Mutating an antibody Fv against a head decoration protein

The target is the head decoration protein from Enterobacteriaceae: MSFFENYGQTFSGRRGYVRDTVVAYVSDGVKQDELVKLSAAIPADLPVGSVVDTTGTLITTAADADYVVVEFAKAGSTAIVVANPYHTILKKSGLITNGVDVNSVVEQLQALHHSFADFATVALRTT

The starting Fv, numbered sequentially along each chain, is: VH: QVQLQQSGPRLVRPSQTLSLTCAISGDSISKRLNVWSWIRQSPSRGLEWLGRTYYQSEWDNDYAVSVKSRITVNPDTSRNQFTLQLNSVTPEDTALYYCARLGGEDSYNQFDYWGQGTLVTVSS VL: QSALTQPASVSGSPGQSITISCTGTSSNIGANNLVTWYQQHPDKAPKVLLYYVSRRASGVSSRFSGSKSGNTASLTISGLQAEDQADYHCSSYDLFIRWVFGGGTKLTVL

The two are predicted to dock like this:
């Protein structure tokens, strides 16, 4: 909830506004997302930026970090929408790490091919 | 122990297609987080990343902008290998070509295994 | 016209320390910590020396260290030895171009 209200820029759609909290750049708008089907329902709501393990559970250690949620997922969902590491650049500042050190989480996610930059360092390229 | 073995012709005429193959042993081409890449090396440009193929729910590719209009990288899962095709070559494409694995997790997103290299000369 | 700028050559005597620079931009070295240094001996493929700016690959001597500041990464070799004579390449992940490399530095130990 606070992510939508704290972003500070005027956008018309909640999904685009929510996504921009954690997604800095996409190289392919069709492939920016990955749908992950889960064997069990997620136990809690997952806001955009949530870092989860392969089961869709919020991490408790950096080593468990696997996915970054890019669309709000309600508790009880059996699928989540996460960033495709090969087509997105993420904002470190948008991660929800469940109290785990954010730098350790970024390191683990980069080992999984995720890319990071703060939005202040990412400029849109015209070509 | 992962090994990458390259093969392909070493002399190519201008305007033709350069084709190279990289056979993988000790690893699976479709293993999650393994990214299969082509990199070339020349005295004037040093090492240059050309492109990659990887499996994430489906096979996908990315190519360097400088060659994107001419390059194709194809996986062959049945032979556990991947190929480079570079169309419309010029003498500027003369280089030592490497295949390489970009590994995840324990490899921390680095090119940890390389083929032996194939020196390709483009000349009439 | 490598995306990352390295000196073409560096030399040093056994026992000395040397530093090889690798200068990029805010879209690569300045944007993330995916800086890797490769060592390449003649007629061999590159091998990972340092990754994530400063971490040594398995079996790499503590004589090799790395750092970065702003858009410049540095490889320092202390206690230079004859076997350190090789080419050294830096690499980075560019947010827009993907993997980019320096032009390479030939280290001569004399």
């Amino acid at each position: 909830m606070s992510f939508f209200e704290n972003y500070g820029q005027t956008f018309s759609g909640r999904r685009g506004y929510v996504r921009d909290t954690v997604v800095a750049y996409v190289s392919d708008g069709v492939k920016q997302d990955e749908l992950v089907k889960l064997s069990a329902a997620i136990p809690a709501d997952l806001p955009v930026g949530s870092v989860v393990d392969t089961t869709g559970t919020l991490i408790t250690t950096a080593a468990d970090a696997d996915y970054v949620v890019v669309e709000f997922a309600k508790a009880g969902s059996t699928a989540i929408v996460v960033a495709n590491p090969y087509h997105t650049i993420l904002k470190k500042s948008g991660l929800i790490t469940n109290g785990v050190d954010v730098n350790s989480v970024v390191e683990q996610l980069q080992a999984l091919h995720h890319s990071f930059a703060d939005f202040a360092t990412v400029a849109l390229r015209t070509t | 122990q992962v090994q990458l073995q390259q093969s392909g012709p070493r002399l190519v005429r201008p305007s033709q297609t350069l084709s190279l193959t990289c056979a993988i042993s000790g690893d699976s081409i479709s293993k999650r987080l393994n990214v299969w890449s082509w990199i070339r090396q020349s005295p004037s440009r040093g090492l240059e990343w050309l492109g990659r193929t990887y499996y994430q729910s489906e096979w996908d590719n990315d190519y360097a902008v400088s060659v994107k209009s001419r390059i194709t990288v194809n996986p062959d899962t049945s032979r556990n290998q991947f190929t480079l095709q570079l169309n419309s070559v010029t003498p500027e494409d003369t280089a030592l070509y490497y295949c390489a694995r970009l590994g995840g997790e324990d490899s921390y997103n680095q090119f940890d295994y390389w083929g032996q290299g194939t020196l390709v000369t483009v000349s009439s | 016209q490598s995306a990352l700028t390295q000196p073409a050559s560096v030399s040093g005597s056994p026992g000395q320390s040397i530093t090889i620079s690798c200068t990029g931009t805010s879209s690569n070295i300045g944007a993330n910590n995916l800086v890797t240094w490769y060592q390449q001996h003649p007629d061999k493929a590159p091998k990972v020396l340092l990754y994530y700016v400063s971490r040594r690959a398995s079996g790499v001597s503590s004589r090799f260290s790395g750092s970065k500041s702003g858009n410049t990464a540095s490889l320092t070799i202390s206690g230079l030895q004859a076997e350190d004579q090789a080419d050294y390449h830096c690499s980075s992940y560019d947010l827009f171009i993907r993997w980019v490399f320096g032009g390479g530095t030939k280290l001569t130990v004399l």

All structures and changes in binding here come from prediction, and none has been measured.

The first mutant is L:A31S in CDR-L1 (H: and L: mark the heavy and light chains, and target residues have no prefix). By the model, it is about as likely to bind as the start. Alanine only grazes F116 and A117, while serine makes a backbone-to-backbone hydrogen bond with D118. L:L95 loses A117, which may cancel the gain. The start remains the parent, the best design so far.

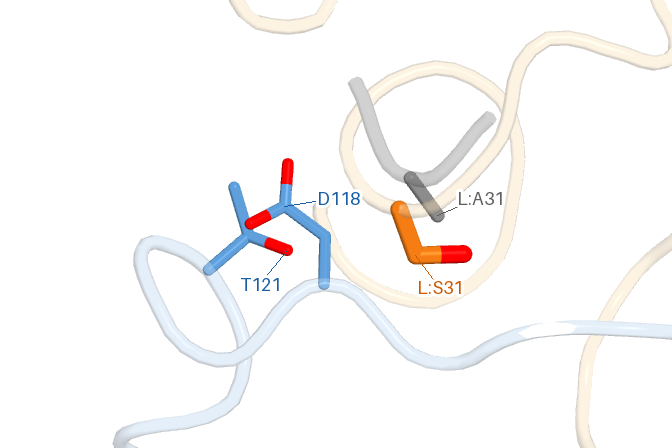
L:A31S near D118 and T121, with the old side chain gray, the new one orange and target residues blue. These views use one predicted model apiece and draw its polar contacts as dashes; only those that persist from model to model count as bonds in the text.

Next comes L:L34Q in the same loop, and the predicted chance of binding hardly moves. Leucine's packing against Q110 gives way to a hydrogen bond with S115. The pose shifts, adding contacts with Y86 and D118 but breaking heavy-chain hydrogen bonds to H87 and A111. The parent stays.

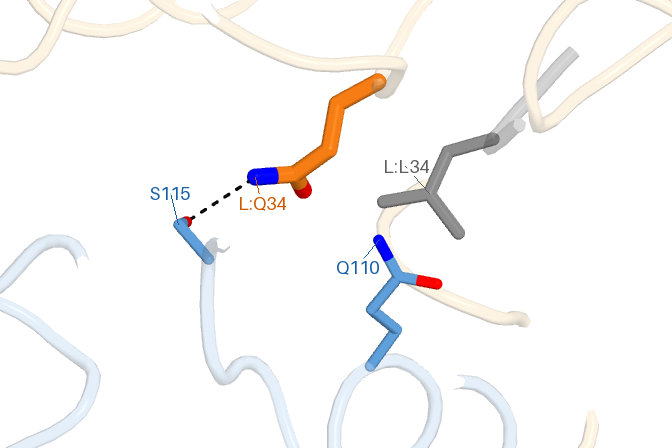
L:L34Q with Q110 and S115.

H:R32H, in CDR-H1, is far less likely to bind by the model and is dropped. Arginine forms a salt bridge with D66, which the shorter, mostly neutral histidine would struggle to replace. That explanation is an inference, since the mutant cannot be placed reliably on the target.

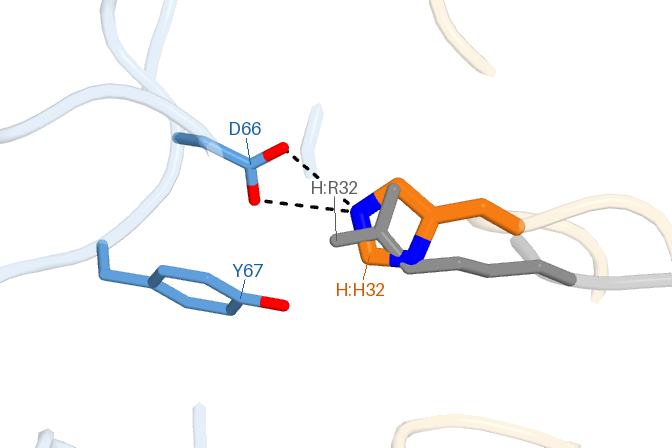
H:R32H with D66 and Y67.

Combining H:L33H in CDR-H1 with L:I97S in CDR-L3 makes binding more likely in the model. Histidine keeps leucine's contact with L112 and the backbone hydrogen bond to H113, though not the packing against H113. Neighbouring H:R32 gains Y67, while hydrogen bonds to A111 and Q110 disappear elsewhere. Neither residue at L:97 touches the target steadily here, but the credit cannot be split. Both mutations enter the parent.

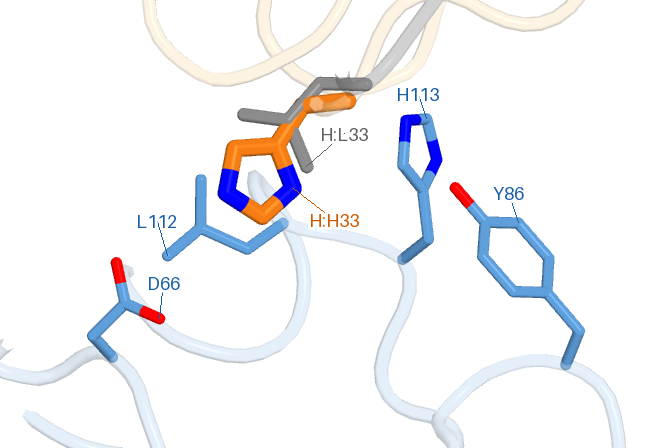
H:L33H among D66, Y86, L112 and H113.

With L:L95F in CDR-L3, the model finds the Fv more likely to bind. Leucine rests against I89 alone, whereas phenylalanine also reaches Y25, S27, H87, T88 and S115. The broad ring probably covers this patch of strands and loops more fully. H:H33 also gains a hydrogen bond to D66, although L:R98 loses its bond to S27. This becomes the parent.

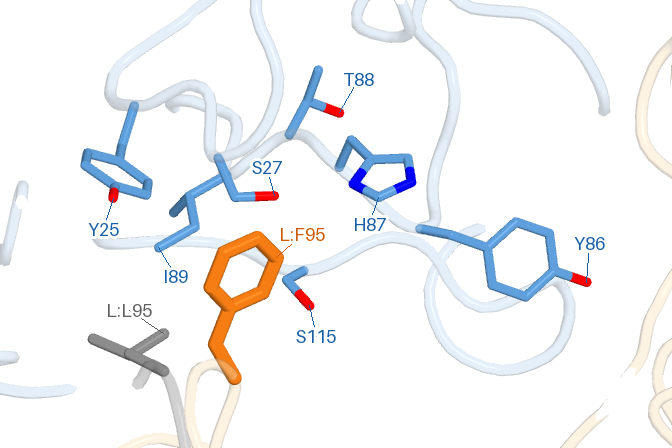
L:L95F with Y25, S27, Y86, H87, T88, I89 and S115.

The next mutant pairs H:G103A in CDR-H3 with L:F95R, and is predicted to be much less likely to bind. Of the ring's partners, arginine retains only Y25, and the pose moves. H:103 only brushes the target before and after. Putting a flexible, charged side chain where the ring sits is the likelier cause, though the alanine could also strain its loop. Neither is kept.

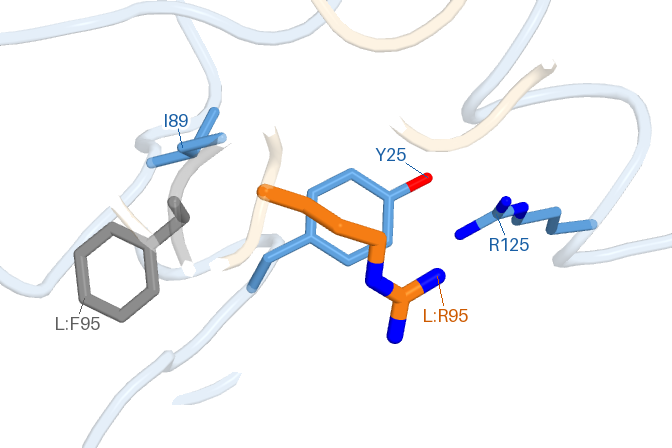
L:F95R near Y25, I89 and R125, with the old binder laid onto the new pose.

L:Y52R, in CDR-L2, leaves the modelled likelihood of binding about level. Arginine preserves tyrosine's packing with E107 and hydrogen bond to Q110, and adds a salt bridge to E107. An exposed ion pair may gain little over contact with water, and H:D60 also loses its bond to H87. Tyrosine stays.

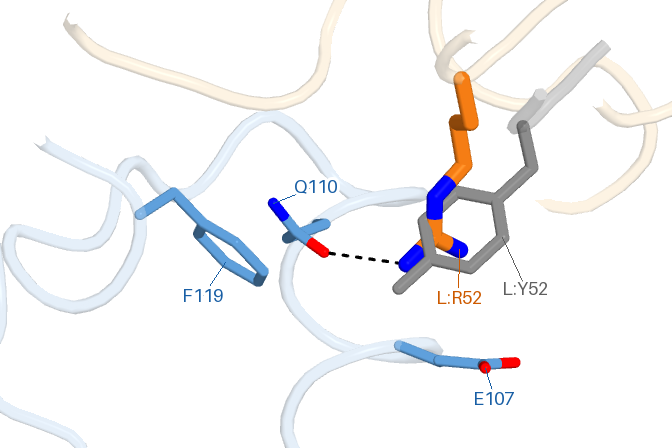
L:Y52R with E107, Q110 and F119.

For L:N33V in CDR-L1, the model sees no real difference. Asparagine lies against F119, while valine merely skims Q110. L:Y52 switches its hydrogen bond from Q110 to the A111 backbone. This particular F119 contact seems dispensable, and the parent is unchanged.

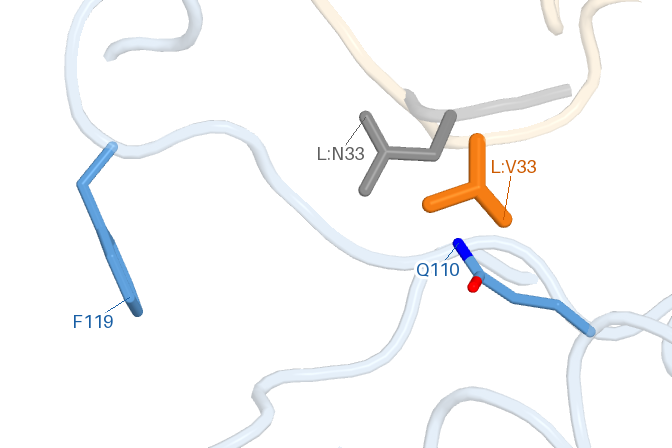
L:N33V with Q110 and F119.

L:Y93R, in CDR-L3, is more likely to bind according to the model. Tyrosine makes only glancing contact with S115. Arginine lies against H113 and hydrogen bonds to the backbones of Q110 and H114. Its long, positive side chain plausibly suits the carbonyl oxygens exposed where the target's helix ends. Nearby, H:N109 moves its hydrogen bond from the Q110 backbone to that of A111. The mutation is carried forward.

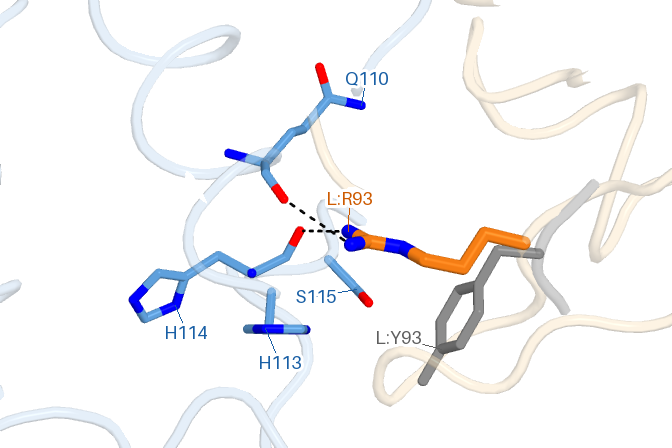
L:Y93R with Q110, H113, H114 and S115.

H:R52Y in CDR-H2 lowers the predicted chance of binding. Both side chains sit against Y86, so that contact does not explain it. The cost may be indirect: despite some gains elsewhere, H:D60, H:N109 and L:R93 lose hydrogen bonds to H87, A111 and Q110, respectively. The parent keeps its arginine.

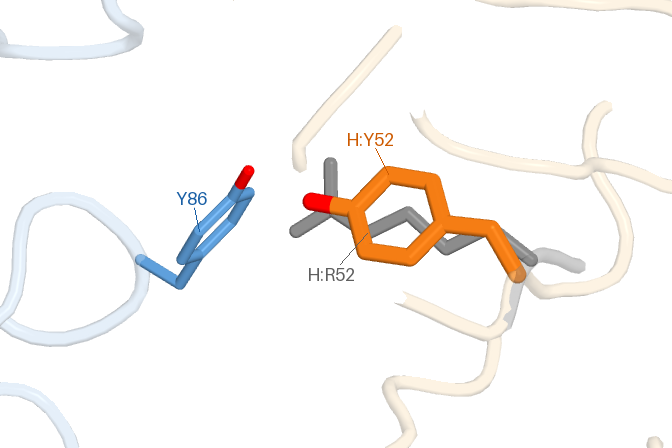
H:R52Y beside Y86.

After H:F111Y in CDR-H3, the model rates binding about as likely as before. Neither ring has a lasting contact with the target. Other residues gain contacts with E34, L112 and Q110 and lose some with H113, apparently an even trade. It is not adopted.

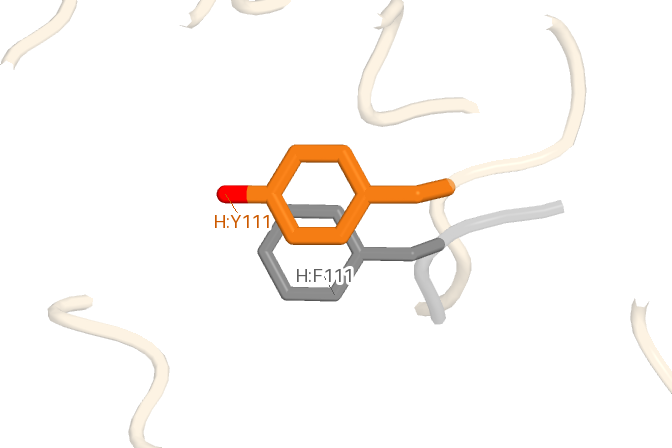
H:F111Y, with no target residue close enough to draw.

Putting H:Y54R in CDR-H2 together with the reversion L:S97I makes predicted binding far less likely. Arginine keeps the Y86 contact and adds a salt bridge to E34. In the current parent, L:S97 touches Y86 and H113 and hydrogen bonds to the latter, while isoleucine holds only Y86. H:H33 and H:V35 lose H113 contacts too. A loosened hold on H113 is a plausible cause, but either mutation could be responsible, and both are discarded.

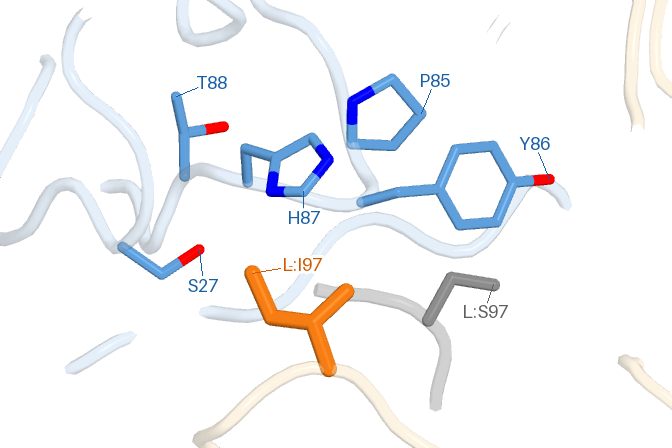
L:S97I near S27, P85, Y86, H87 and T88, with the old binder laid onto the new pose.

L:N33D comes out of the model about even with the parent. Aspartate has nearly the shape of asparagine and keeps both its current hydrogen bond to Q110 and its packing with F119. The added charge brings no evident benefit, so asparagine remains.

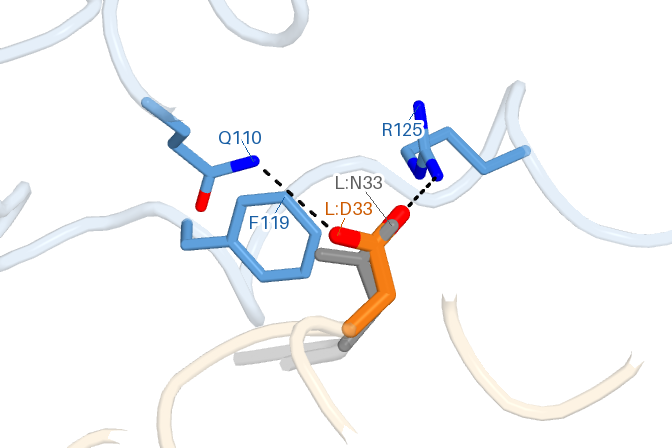
L:N33D with Q110, F119 and R125.

The mutant carrying H:D106K in CDR-H3 and L:A31S is less likely to bind, by the model. H:106 has no stable target contact either way. L:31 trades faint contact with F116 and F119 for a backbone hydrogen bond to Q110, and H:V35 loses H113. Since L:A31S alone is neutral, suspicion falls on the charge reversal, but that comparison uses an earlier parent and the contacts settle little. Neither is retained.

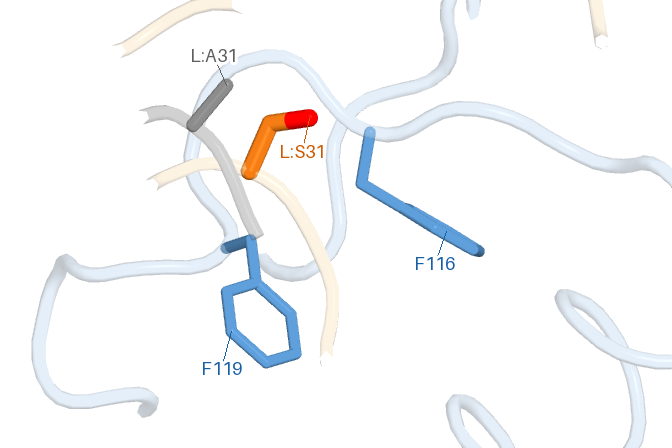
L:A31S with F116 and F119.

With H:R32N and the CDR-L1 mutation L:N32M, the modelled chance of binding falls steeply. Arginine forms salt bridges with E34 and D66 and leans on Y67, and asparagine keeps none of this. L:32 moves from F119 to I89, and the pose shifts. The missing charge fits the H:R32H result, although the methionine may contribute. The parent stands.

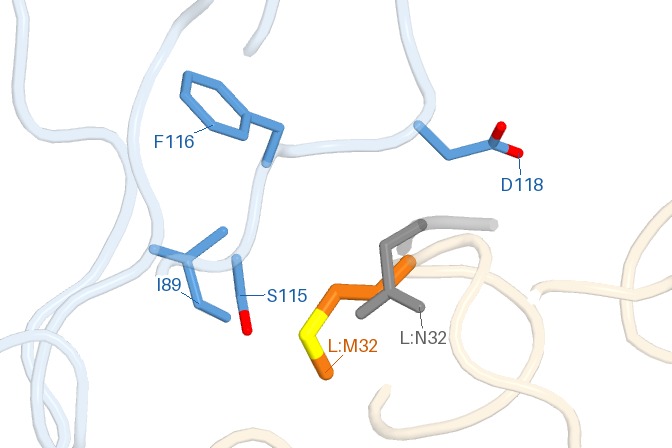
L:N32M near I89, S115, F116 and D118, with the old binder laid onto the new pose.

The best design carries H:L33H, L:Y93R, L:L95F and L:I97S. By the model, it has a confidently placed interface and is far more likely to bind than the start: VH: QVQLQQSGPRLVRPSQTLSLTCAISGDSISKRHNVWSWIRQSPSRGLEWLGRTYYQSEWDNDYAVSVKSRITVNPDTSRNQFTLQLNSVTPEDTALYYCARLGGEDSYNQFDYWGQGTLVTVSS VL: QSALTQPASVSGSPGQSITISCTGTSSNIGANNLVTWYQQHPDKAPKVLLYYVSRRASGVSSRFSGSKSGNTASLTISGLQAEDQADYHCSSRDFFSRWVFGGGTKLTVL

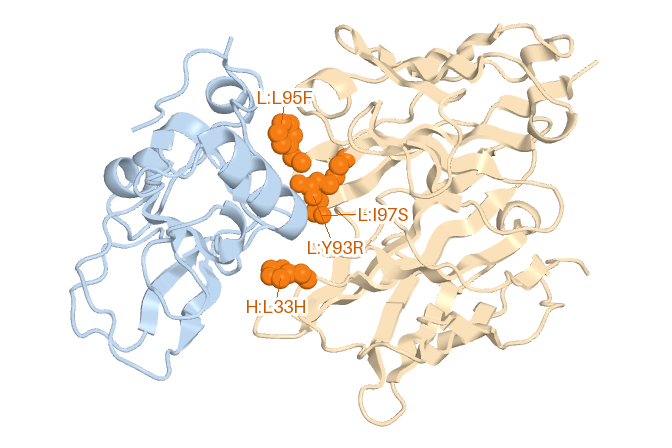
The final complex, with the target pale blue, the binder pale orange and the mutated side chains as orange spheres.

For this target, the predictions favor a long, positive side chain at H:32 facing E34 and D66, and arginine at L:93 to reach the backbone around H113. They favor phenylalanine at L:95, although in the final complex it holds only I89 while L:F96 covers the wider patch from Y25 to I89. Histidine at H:33 and a small, polar serine at L:97 are supported as a pair, and both end up hydrogen bonded to H113. Against Y86, H:52 does better as arginine than as tyrosine.

The predictions argue against removing the H:32 charge and, less certainly because the evidence comes from double mutants, against arginine at L:95 or H:54 and lysine at H:106. The single mutations tried in CDR-L1 and CDR-L2 make little predicted difference, even when they add a hydrogen bond or salt bridge, so a new contact needs weighing against whatever it disturbs elsewhere.